# Editing an antibody against a Paenibacillus nucleotidyltransferase family protein

The surface this antibody covers on its target, a nucleotidyltransferase family protein from Paenibacillus, spans helices, a short strand and neighbouring loops. It mixes charged side chains, hydrophobic ones and exposed backbone. All structures and outcomes here are computed, and none is measured.

Target: MSKPQLSEELEMGLKALLYAHPEIKRLVLFGSRAKGKARNNSDIDLYVDAGEDSLTIREDVADSTGIVPADVIVPEMLDNSPVLREQIEEHGIDLVKYFGYCK

Starting antibody Fv: VH: QVQLVESGGGLVQPGRSLRLSCAASGFDFSKSSMHWVRQVPGKGLEWVSGIAVFLGRLVYADFVKGRFTIARDNAKNSLFLQMNSLRAEDTALYYCAKNAPRSSSSSGTMGVWGQGTTVTVSS VL: AIQMTQSPSSLSASVGDRVTITCRTSQTTYFNFNWYQQKPGKAPKLLIYDISNLQSGVPSRFSGSGYGTDFTLTISSLQPEDFATYFCQQRRSGLYAFGQGTKVEIK

This is the structural model for those sequences.
Amino acid sequence: MSKPQLSEELEMGLKALLYAHPEIKRLVLFGSRAKGKARNNSDIDLYVDAGEDSLTIREDVADSTGIVPADVIVPEMLDNSPVLREQIEEHGIDLVKYFGYCK
Amino acid sequence: QVQLVESGGGLVQPGRSLRLSCAASGFDFSKSSMHWVRQVPGKGLEWVSGIAVFLGRLVYADFVKGRFTIARDNAKNSLFLQMNSLRAEDTALYYCAKNAPRSSSSSGTMGVWGQGTTVTVSS
Amino acid sequence: AIQMTQSPSSLSASVGDRVTITCRTSQTTYFNFNWYQQKPGKAPKLLIYDISNLQSGVPSRFSGSGYGTDFTLTISSLQPEDFATYFCQQRRSGLYAFGQGTKVEIK
Repeated sequence: MSKPQLSEELEMGLKALLYAHPEIKRLVLFGSRAKGKARNNSDIDLYVDAGEDSLTIREDVADSTGIVPADVIVPEMLDNSPVLREQIEEHGIDLVKYFGYCK
Repeated sequence: QVQLVESGGGLVQPGRSLRLSCAASGFDFSKSSMHWVRQVPGKGLEWVSGIAVFLGRLVYADFVKGRFTIARDNAKNSLFLQMNSLRAEDTALYYCAKNAPRSSSSSGTMGVWGQGTTVTVSS
Repeated sequence: AIQMTQSPSSLSASVGDRVTITCRTSQTTYFNFNWYQQKPGKAPKLLIYDISNLQSGVPSRFSGSGYGTDFTLTISSLQPEDFATYFCQQRRSGLYAFGQGTKVEIK
């Protein structure tokens, strides 16, 4: 299992997000930071599933990463996007599990 | 009906201060991200500052950090921009904007704008 | 800081023409790229969100496309109400940037 490329500040922001939003079922890191290929200024690619609340929390997810630019995907954006689905499901790291949160 | 009304613009000398206000109605103000965006007449749009819902995070464009302060007052349904050390290049029409509803597929976009308030910085 | 450059800065076109406006960004994005329309004396209005999705009430003659750093707004058959200035916008980590605008004028 690859280790996510997350700075201490980035981890703190993402943990704060998960604390504030217990409805989040999955928070999946994908892209370069999940594959160990990120540079210092790389974007963070996140998929968030909070069921029917996914769109409602999308802005908070994007804002939780501080100065690191974020692209945030929600379940309805995966319709007709098999490449994106593969990146998330086959190569992503579930941060809820990685941070060890009990839900 | 969502409505944003800016006020507080005017003519000021360089180096002086001005405080802009944006009165909001028709939506849950405390649950909406809000922005200030400015425009020199006949020219482009320039994002100035925003306030996020998450942790009340304040964000500023690089060119205004240290001079401008954004604030919201949820009891008054009002957004503010305190502008200090004004310069001639700050002359613009200043818009208040709110993000699209968070439940919308267009969430994160600036869905509603006011009509703007004019700031002129001139000797 | 996100730098966004639109092309052209202005254009003249006739009703019925196909109009194409491009926007190049300094930062790659997957989704957080939008287009706004502004008519004289009016506030901007959201036109297209997340590259290619039309906002409610926007006519189907408008379309958006792009990948990476290069994005395009197309008006397939220009109408009298489409003479306006168009702005691209990118959002990153709570920061926003606009392109300098493209003014579409009557020929």

Heavy-chain residues carry the prefix H:, light-chain residues L:, and target residues no prefix. Numbering is sequential along each chain, with no antibody scheme applied.

## Trial 1: H:p.Arg57Tyr, H:p.Arg102Leu, H:p.Ser105Phe, H:p.Ser107Arg

Problem: Is this variant a predicted improvement over the starting design?

Solution: No, it is a large step backward and cannot be placed reliably on the target. In the starting design, H:Arg102 of CDR-H3 forms salt bridges with Glu59 and Asp60, and H:Arg57 hydrogen-bonds to the Gly66 backbone. Leucine cannot pair with acids, and bulky replacements may crowd Leu55 and Arg58, which the serines only graze. The starting design remains the best design so far.

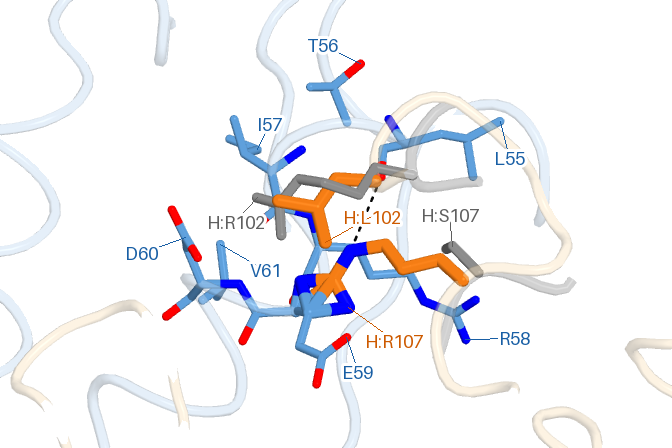
H:p.Arg102Leu and H:p.Ser107Arg near Thr56, Arg58, Glu59 and Asp60, with old side chains gray, new ones orange and target residues blue. Throughout, dashed lines are the polar contacts of just the one model drawn; a bond that most other predictions lack is treated as absent in the text.

## Trial 2: H:p.Phe54Asp, L:p.Tyr30Phe, L:p.Arg92Gln, L:p.Ser93Asp

Problem: What is the predicted effect of these edits on binding?

Solution: Strongly unfavourable, with no dependable pose. H:Phe54 of CDR-H2 rests against Ala16, Leu17, Asp60, Asp63 and Ser64, where another acid would probably be repelled. L:Arg92 gives up the charge that pairs with Asp43, L:Ser93 turns acidic beside backbone it hydrogen-bonds to, and L:Tyr30 loses its hydroxyl near Asp71. The edits are dropped.

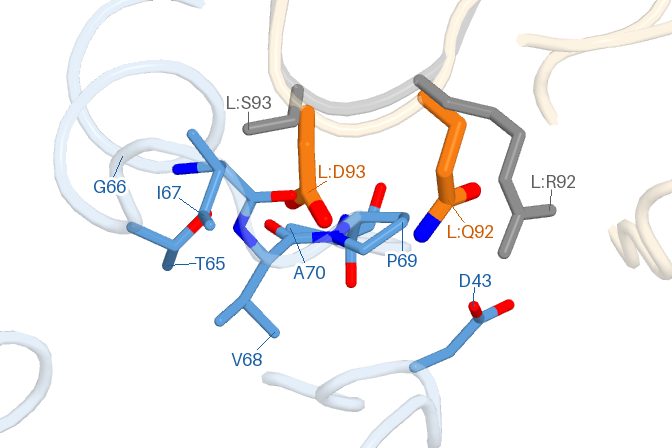
L:p.Ser93Asp and L:p.Arg92Gln near Asp43, Gly66, Val68 and Pro69, with the variant overlaid on the earlier pose.

## Trial 3: H:p.Ser33Arg, H:p.Ser103Gly, H:p.Ser105Arg, L:p.Asn32Tyr

Problem: Which is predicted to bind more tightly, this variant or the best design so far?

Solution: The variant, plainly. In CDR-H1, H:Arg33 forms a salt bridge with Asp63, where serine only brushed Glu59. In CDR-L1, L:Tyr32 lies against Arg58, which asparagine hardly reached. H:Gly103 and H:Arg105 stay peripheral, and L:Ser93 loses its hydrogen bond to Val68. Longer side chains closing gaps may explain the gain, though none is tested alone. All four edits carry forward.

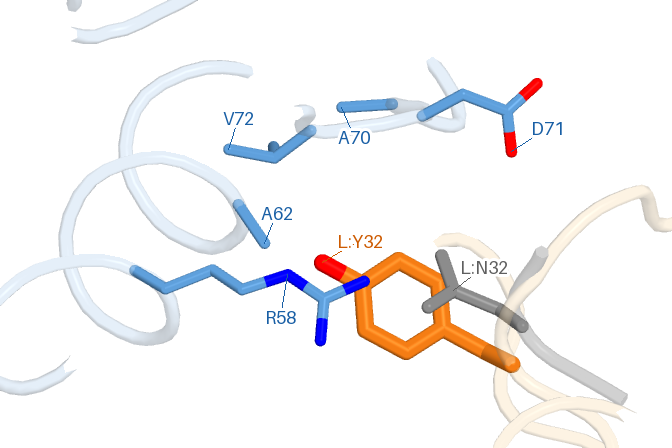
L:p.Asn32Tyr beside Arg58, Ala70, Asp71 and Val72.

## Trial 4: H:p.Asn99Phe, H:p.Arg105Ser, L:p.Tyr32Asn, L:p.Arg91Ala

Problem: Is this variant expected to retain less affinity than the best design so far?

Solution: Yes, far less, and its position is uncertain. Besides reversing two recent edits, including the ring against Arg58, it removes the groups through which H:Asn99 hydrogen-bonds to Glu59 and L:Arg91 pairs with Asp63. Those acids may be left without partners. Nothing is kept.

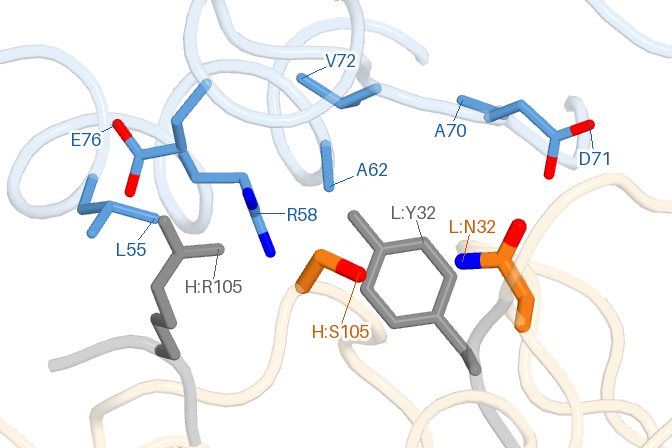
L:p.Tyr32Asn and H:p.Arg105Ser near Leu55, Arg58 and Glu76.

## Trial 5: H:p.Phe54Asn, L:p.Arg91Tyr

Problem: Do these edits improve predicted binding over the best design so far?

Solution: No, they are a major setback, leaving no trustworthy pose. Asparagine offers little hydrophobic surface to Ala16 and Leu17, where H:Phe54 sits, and tyrosine cannot reproduce the salt bridge from L:Arg91 to Asp63. Either could be responsible, and both are discarded.

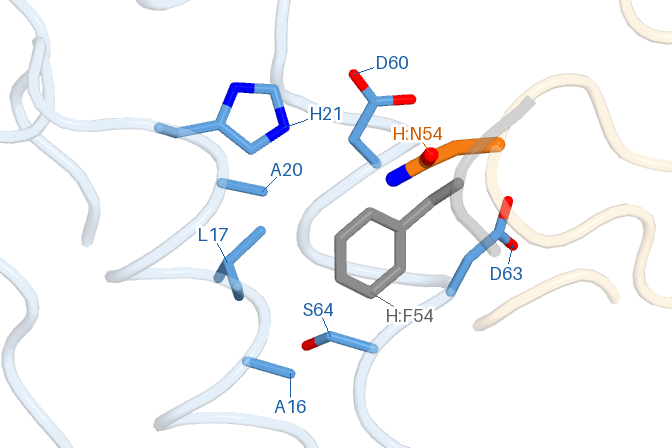
H:p.Phe54Asn among Ala16, Leu17, Asp60, Asp63 and Ser64.

## Trial 6: H:p.Phe54Gly, L:p.Tyr30Asn, L:p.Phe31Ile, L:p.Arg92His

Problem: How do these edits affect predicted binding?

Solution: It suffers badly, and no convincing complex emerges. Three rings disappear: H:Phe54 from the helical patch, L:Tyr30 from Asp71, and L:Phe31 from Asp71, Ile73 and Met77. Histidine, shorter and mostly neutral, is also an unlikely substitute for L:Arg92 at Asp43. The best design so far stands.

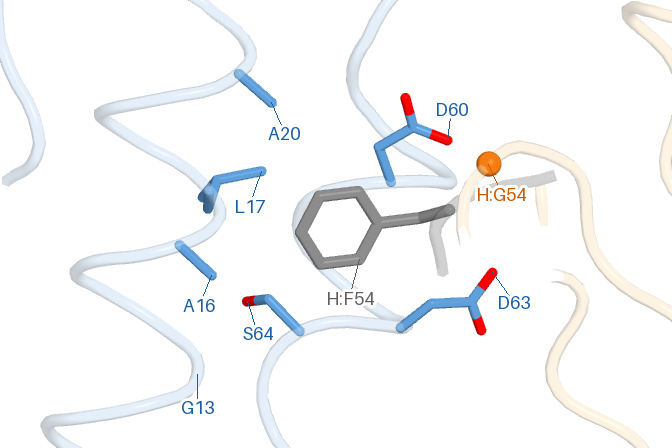
H:p.Phe54Gly near Ala16, Leu17 and Asp63, with the variant overlaid on the earlier pose.

## Trial 7: H:p.Arg102Lys, L:p.Arg91His

Problem: Does this variant or the best design so far bind more tightly in the model?

Solution: The best design so far, by a wide margin; the variant has no reliable placement. H:Arg102 engages Thr56, Glu59 and Asp60. Lysine keeps its charge but lacks its broad hydrogen-bonding head. That may matter, or the damage may come from replacing L:Arg91, a partner of Asp63. Both arginines stay.

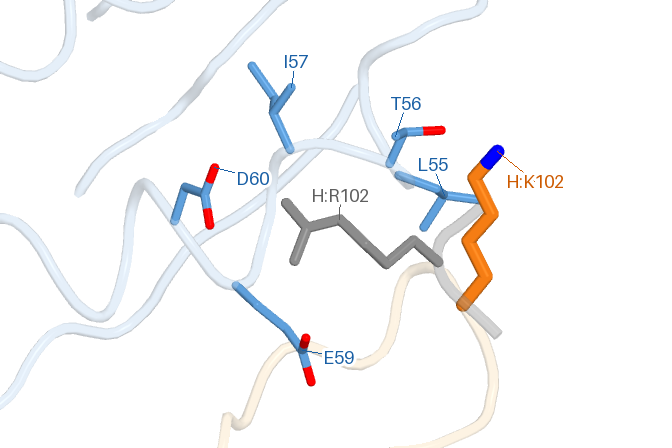
H:p.Arg102Lys near Thr56, Glu59 and Asp60, with the variant overlaid on the earlier pose.

## Trial 8: H:p.Gly103Val, H:p.Arg105His, H:p.Ser107Tyr, L:p.Asp50Gly

Problem: Does this variant hold less predicted affinity than the best design so far?

Solution: Yes, much less, with its pose unresolved. The three CDR-H3 positions only skim the target around Leu55, so valine and tyrosine may add unwanted bulk. Glycine also deletes the acid through which L:Asp50 of CDR-L2 pairs with Arg58. None is retained.

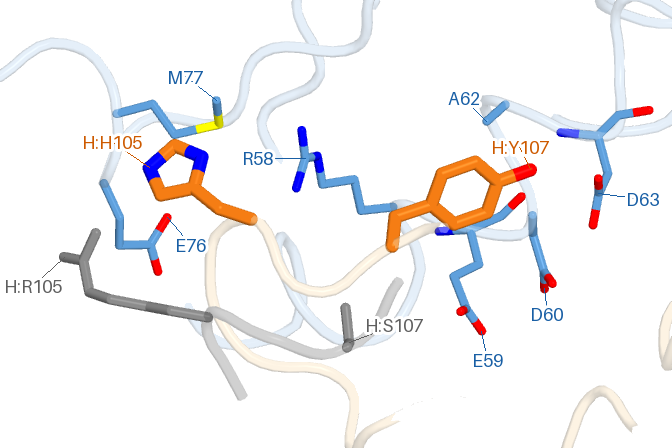
H:p.Ser107Tyr and H:p.Arg105His near Arg58, Glu59 and Glu76, with the variant overlaid on the earlier pose.

## Trial 9: H:p.Arg33Lys, H:p.Gly103Asp, L:p.Tyr32Arg, L:p.Ser93Asp

Problem: Is this variant a computed advance on the best design so far?

Solution: No, it falls far behind and cannot be positioned with confidence. Arginine replaces L:Tyr32 beside Arg58, inviting repulsion. L:Ser93 of CDR-L3 hydrogen-bonds to the Ile67 backbone, a role aspartate may fill poorly. The heavy-chain edits alter a partner of Asp63 and add an acid near Thr56. All are set aside.

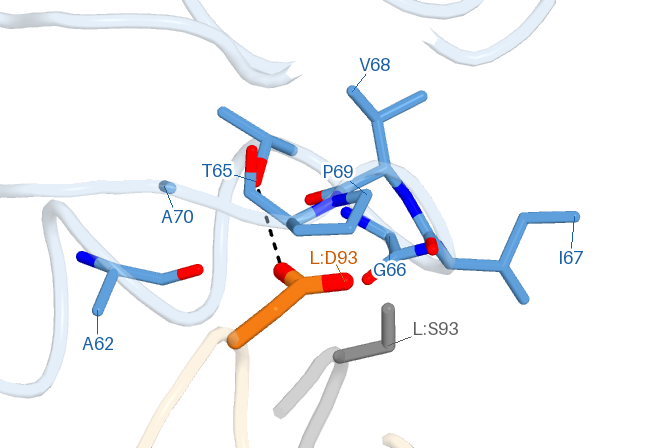
L:p.Ser93Asp beside Gly66, Ile67, Val68 and Pro69.

## Trial 10: H:p.Arg33Met, L:p.Phe31Val

Problem: What do these edits do to predicted binding?

Solution: They leave it essentially unaltered. H:Met33 loses the salt bridge to Asp63 and only grazes Glu59, while the H:Gly108 backbone gains a hydrogen bond to Glu59. L:Val31 still meets Asp71, Ile73 and Met77, as phenylalanine does. Neither that salt bridge nor that ring seems indispensable, though opposing effects could cancel. Neither edit is adopted.

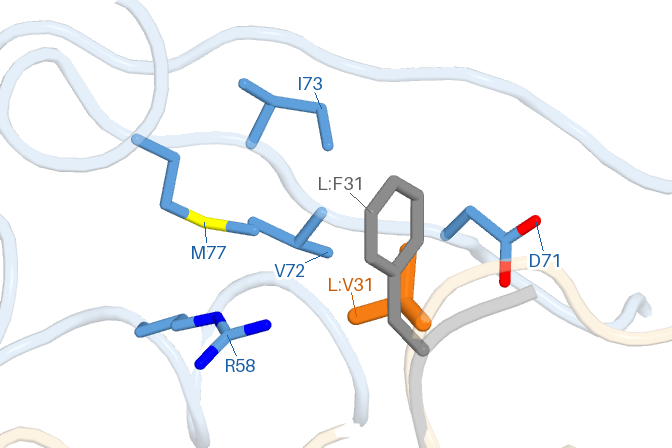
L:p.Phe31Val beside Asp71, Ile73 and Met77.

## Trial 11: H:p.Gly108Arg, L:p.Asp50Asn

Problem: Which has the tighter modelled binding, this variant or the best design so far?

Solution: The best design so far, by a long way; the variant finds no credible pose. H:Gly108 lightly touches Glu59, but arginine may not fit there despite its complementary charge. Asparagine preserves the shape of L:Asp50 without the charge that pairs with Arg58. Both edits are dropped.

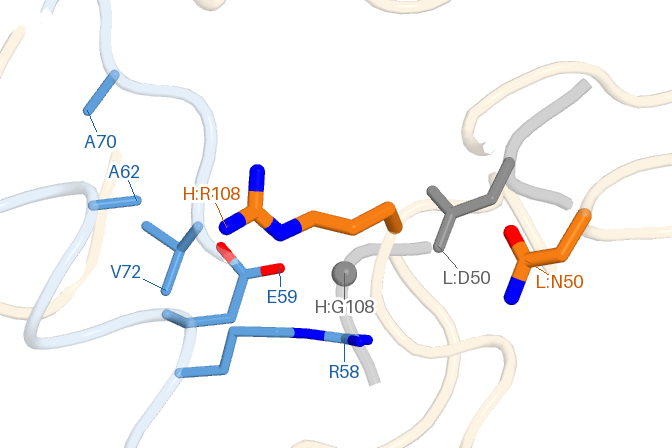
H:p.Gly108Arg and L:p.Asp50Asn near Arg58 and Glu59.

## Trial 12: H:p.Phe54His, H:p.Arg102Ser, L:p.Thr28Trp, L:p.Tyr32Val

Problem: Is predicted affinity lower for this variant than for the best design so far?

Solution: Yes, far lower, and the pose is doubtful. Histidine brings a smaller, more polar ring to Leu17, serine cannot form salt bridges with Glu59 and Asp60, and valine probably falls short of Arg58. L:Thr28 has no stable contact to lose. Nothing carries forward.

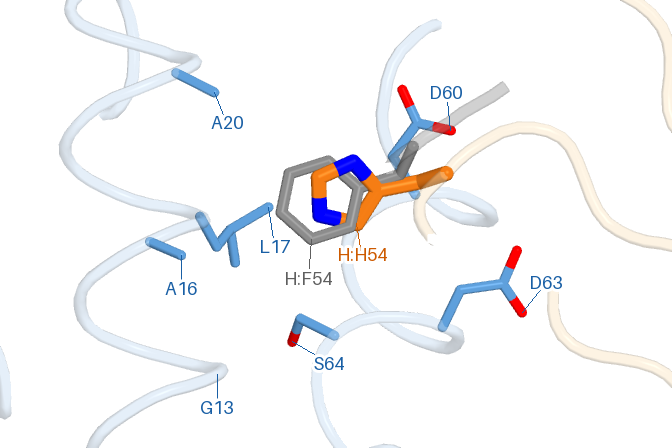
H:p.Phe54His among Ala16, Leu17, Asp60 and Asp63.

## Trial 13: L:p.Phe31Leu, L:p.Ser52Tyr

Problem: Is this variant a predicted improvement over the best design so far?

Solution: Yes, a large one. L:Leu31 meets Glu76 and Met77, whereas phenylalanine met Asp71, Ile73 and Met77. Neither serine nor tyrosine at L:52 keeps a lasting contact. Elsewhere, H:Arg57 gains contacts with Asp63 and the Ala62 backbone, and H:Arg105 settles against Leu55. H:Asn99 and H:Arg102 lose their bonds to Glu59, and H:Arg102 a hydrogen bond to Thr56. Leucine may let the antibody seat differently, but the edits are not separated. Both carry forward.

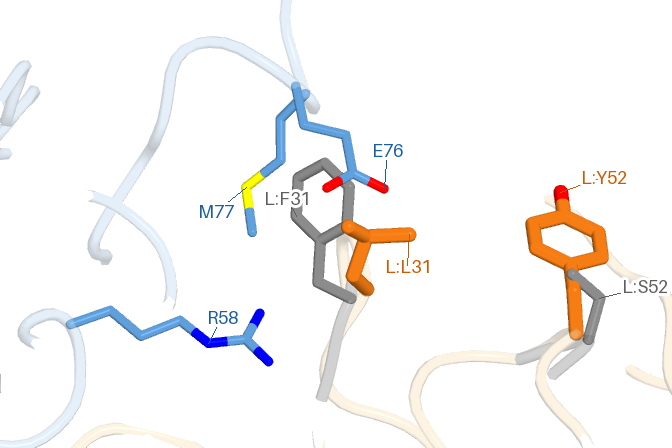
L:p.Phe31Leu and L:p.Ser52Tyr with Arg58, Glu76 and Met77, the old binder overlaid on the new pose.

## Trial 14: H:p.Lys31Arg, L:p.Ile51Leu

Problem: How does predicted binding respond to these edits?

Solution: Very unfavourably. Neither position holds a contact before or after, yet the pose shifts. H:Phe54 leaves Ala16, H:Arg105 leaves Leu55, and L:Tyr30 trades Met77 for Leu84, while H:Arg33 gains Glu59 and H:Ser107 gains Arg58. Direct contacts do not explain the decline; altered loop support might. Both edits are discarded.

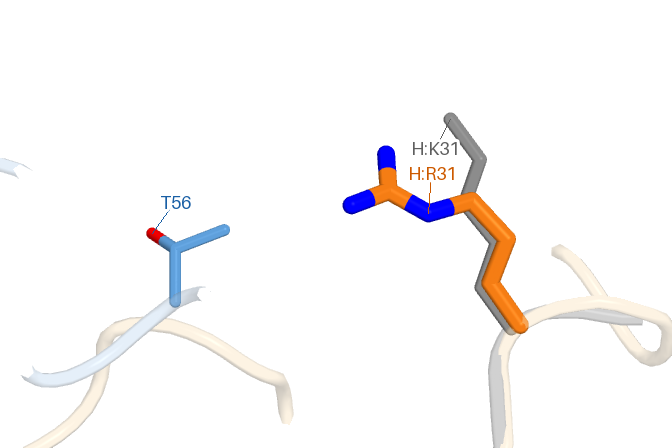
H:p.Lys31Arg near Thr56, with the old binder overlaid on the new pose.

## Trial 15: L:p.Leu31Phe, L:p.Tyr32Asn

Problem: Which is expected to bind more tightly, this variant or the best design so far?

Solution: The best design so far, by a large margin. L:Tyr32 lies against Arg58 and Met77 and hydrogen-bonds to the Val72 backbone, whereas asparagine merely brushes Ala70 and Asp71. L:Phe31 trades Glu76 for Ile73. The pose moves, restoring H:Asn99 to Glu59 but undoing the contacts H:Arg57 and H:Arg105 gained in trial 13. Leucine and tyrosine may jointly support that seating, and both stay.

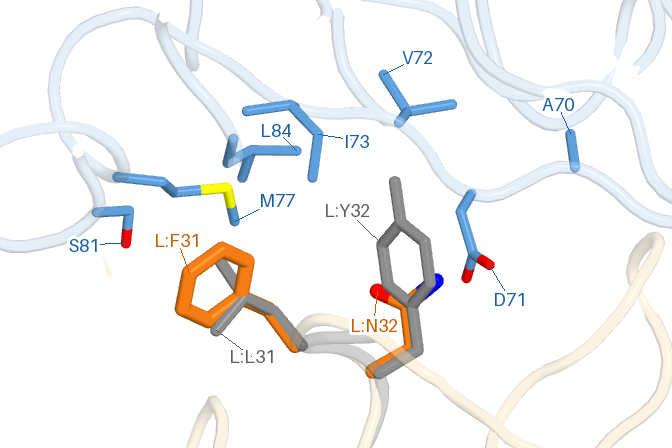
L:p.Leu31Phe and L:p.Tyr32Asn near Asp71, Val72, Ile73 and Met77, with the old binder overlaid on the new pose.

## Trial 16: H:p.Arg33Ser, H:p.Arg102Glu, L:p.Leu31Arg, L:p.Arg92Ala

Problem: Does this variant retain less computed affinity than the best design so far?

Solution: Yes, far less, with no dependable placement. The edits remove arginines that pair with Asp63 (H:Arg33), Asp60 (H:Arg102), and Asp43 and Asp71 (L:Arg92). Glutamate probably repels Asp60, and the new arginine replaces a hydrophobic partner of Met77. None is kept.

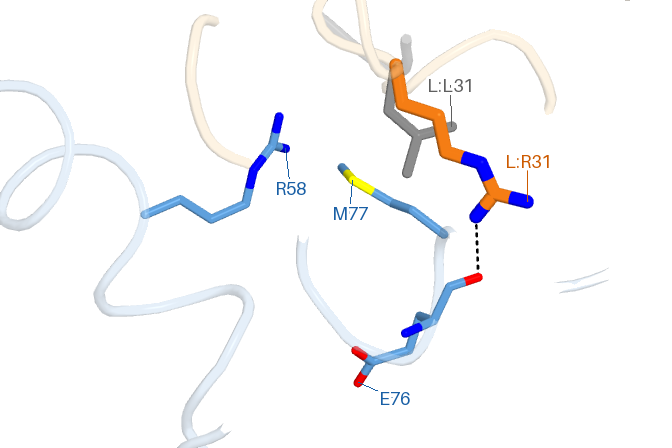
L:p.Leu31Arg near Arg58, Glu76 and Met77.

## Trial 17: H:p.Thr109Ala, H:p.Gly111Asp

Problem: Do these edits improve on the best design so far in the prediction?

Solution: Yes, plainly. Neither CDR-H3 position keeps a contact before or after. H:Arg102 gains packing against Asp60, while H:Phe54 loses Ala16, H:Arg105 its salt bridge to Glu76, and L:Tyr30 its contact with Asp71. These changes do not explain the gain, which may reflect loop shape. Both edits carry forward.

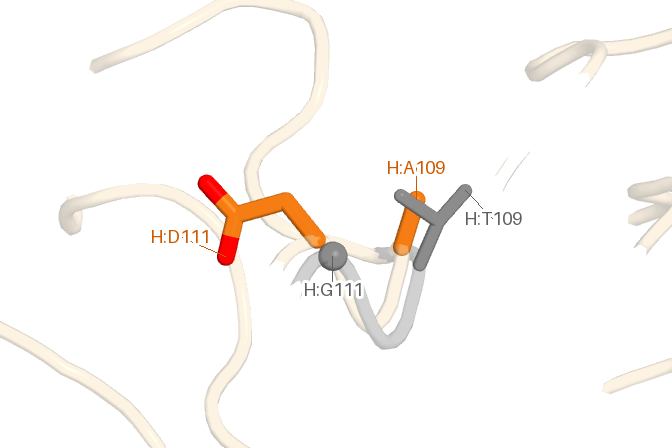
H:p.Thr109Ala and H:p.Gly111Asp, with no target residue close enough to draw.

## Trial 18: H:p.Arg105Gly, L:p.Tyr32Asn

Problem: What is the predicted effect of these edits on binding?

Solution: Plainly unfavourable. H:Arg105 rests on Leu55 and hydrogen-bonds through its backbone to Arg58, which glycine only grazes. L:Asn32 hydrogen-bonds to Arg58 but gives up tyrosine's packing on Arg58 and Met77 and its bond to Val72. L:Arg91 gains packing on Glu59, apparently too little to compensate. Both edits are dropped.

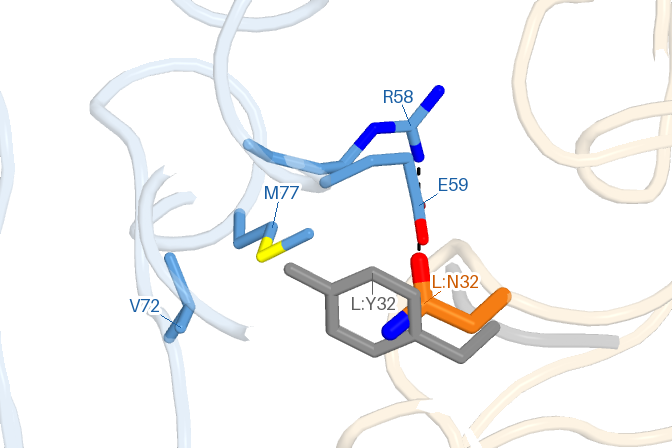
L:p.Tyr32Asn near Arg58, Glu59, Val72 and Met77.

## The overall best design

The trial 17 design is best overall, with a confidently modelled interface and far better predicted binding than the start. It carries H:p.Ser33Arg, H:p.Ser103Gly, H:p.Ser105Arg, H:p.Thr109Ala, H:p.Gly111Asp, L:p.Phe31Leu, L:p.Asn32Tyr and L:p.Ser52Tyr.

Final sequence: VH: QVQLVESGGGLVQPGRSLRLSCAASGFDFSKSRMHWVRQVPGKGLEWVSGIAVFLGRLVYADFVKGRFTIARDNAKNSLFLQMNSLRAEDTALYYCAKNAPRGSRSSGAMDVWGQGTTVTVSS VL: AIQMTQSPSSLSASVGDRVTITCRTSQTTYLYFNWYQQKPGKAPKLLIYDIYNLQSGVPSRFSGSGYGTDFTLTISSLQPEDFATYFCQQRRSGLYAFGQGTKVEIK

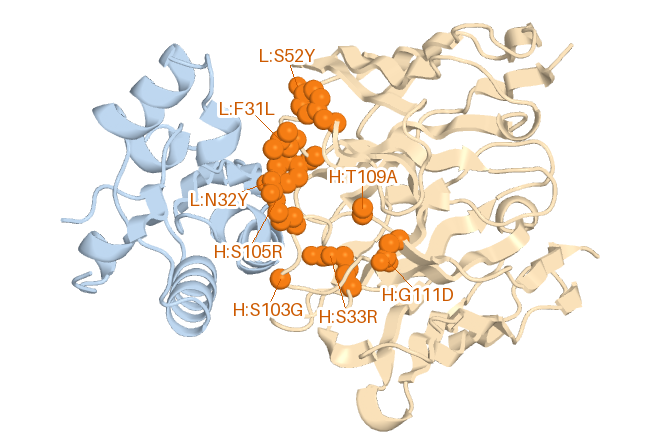
The whole final complex, with the target pale blue, the binder pale orange and side chains that differ from the start as orange spheres.

## What this target wants from a binder

The predictions favor arginines facing the target's acids: H:Arg102 at Asp60, L:Arg92 at Asp43 and Asp71, L:Arg91 at Glu59 despite nearby Arg58, and H:Arg57 and the seemingly more replaceable H:Arg33 at Asp63. Arg58 is best served by an acid, L:Asp50, and a ring, L:Tyr32.

They also favor hydrophobic packing from H:Phe54 on Leu17 and Ala20, and from L:Tyr30, L:Leu31 and L:Tyr32 around Met77. H:Arg105 covers Leu55, while small L:Ser93 hydrogen-bonds to the Ala70 backbone.

They disfavor small or polar replacements at H:54, swapping out H:Arg102, L:Arg91 or L:Arg92, neutralising L:Asp50, shrinking L:Tyr32, and acid at L:93. Because edits always come in groups, these preferences are inferences. Even conservative edits away from the contacts can shift the modelled pose.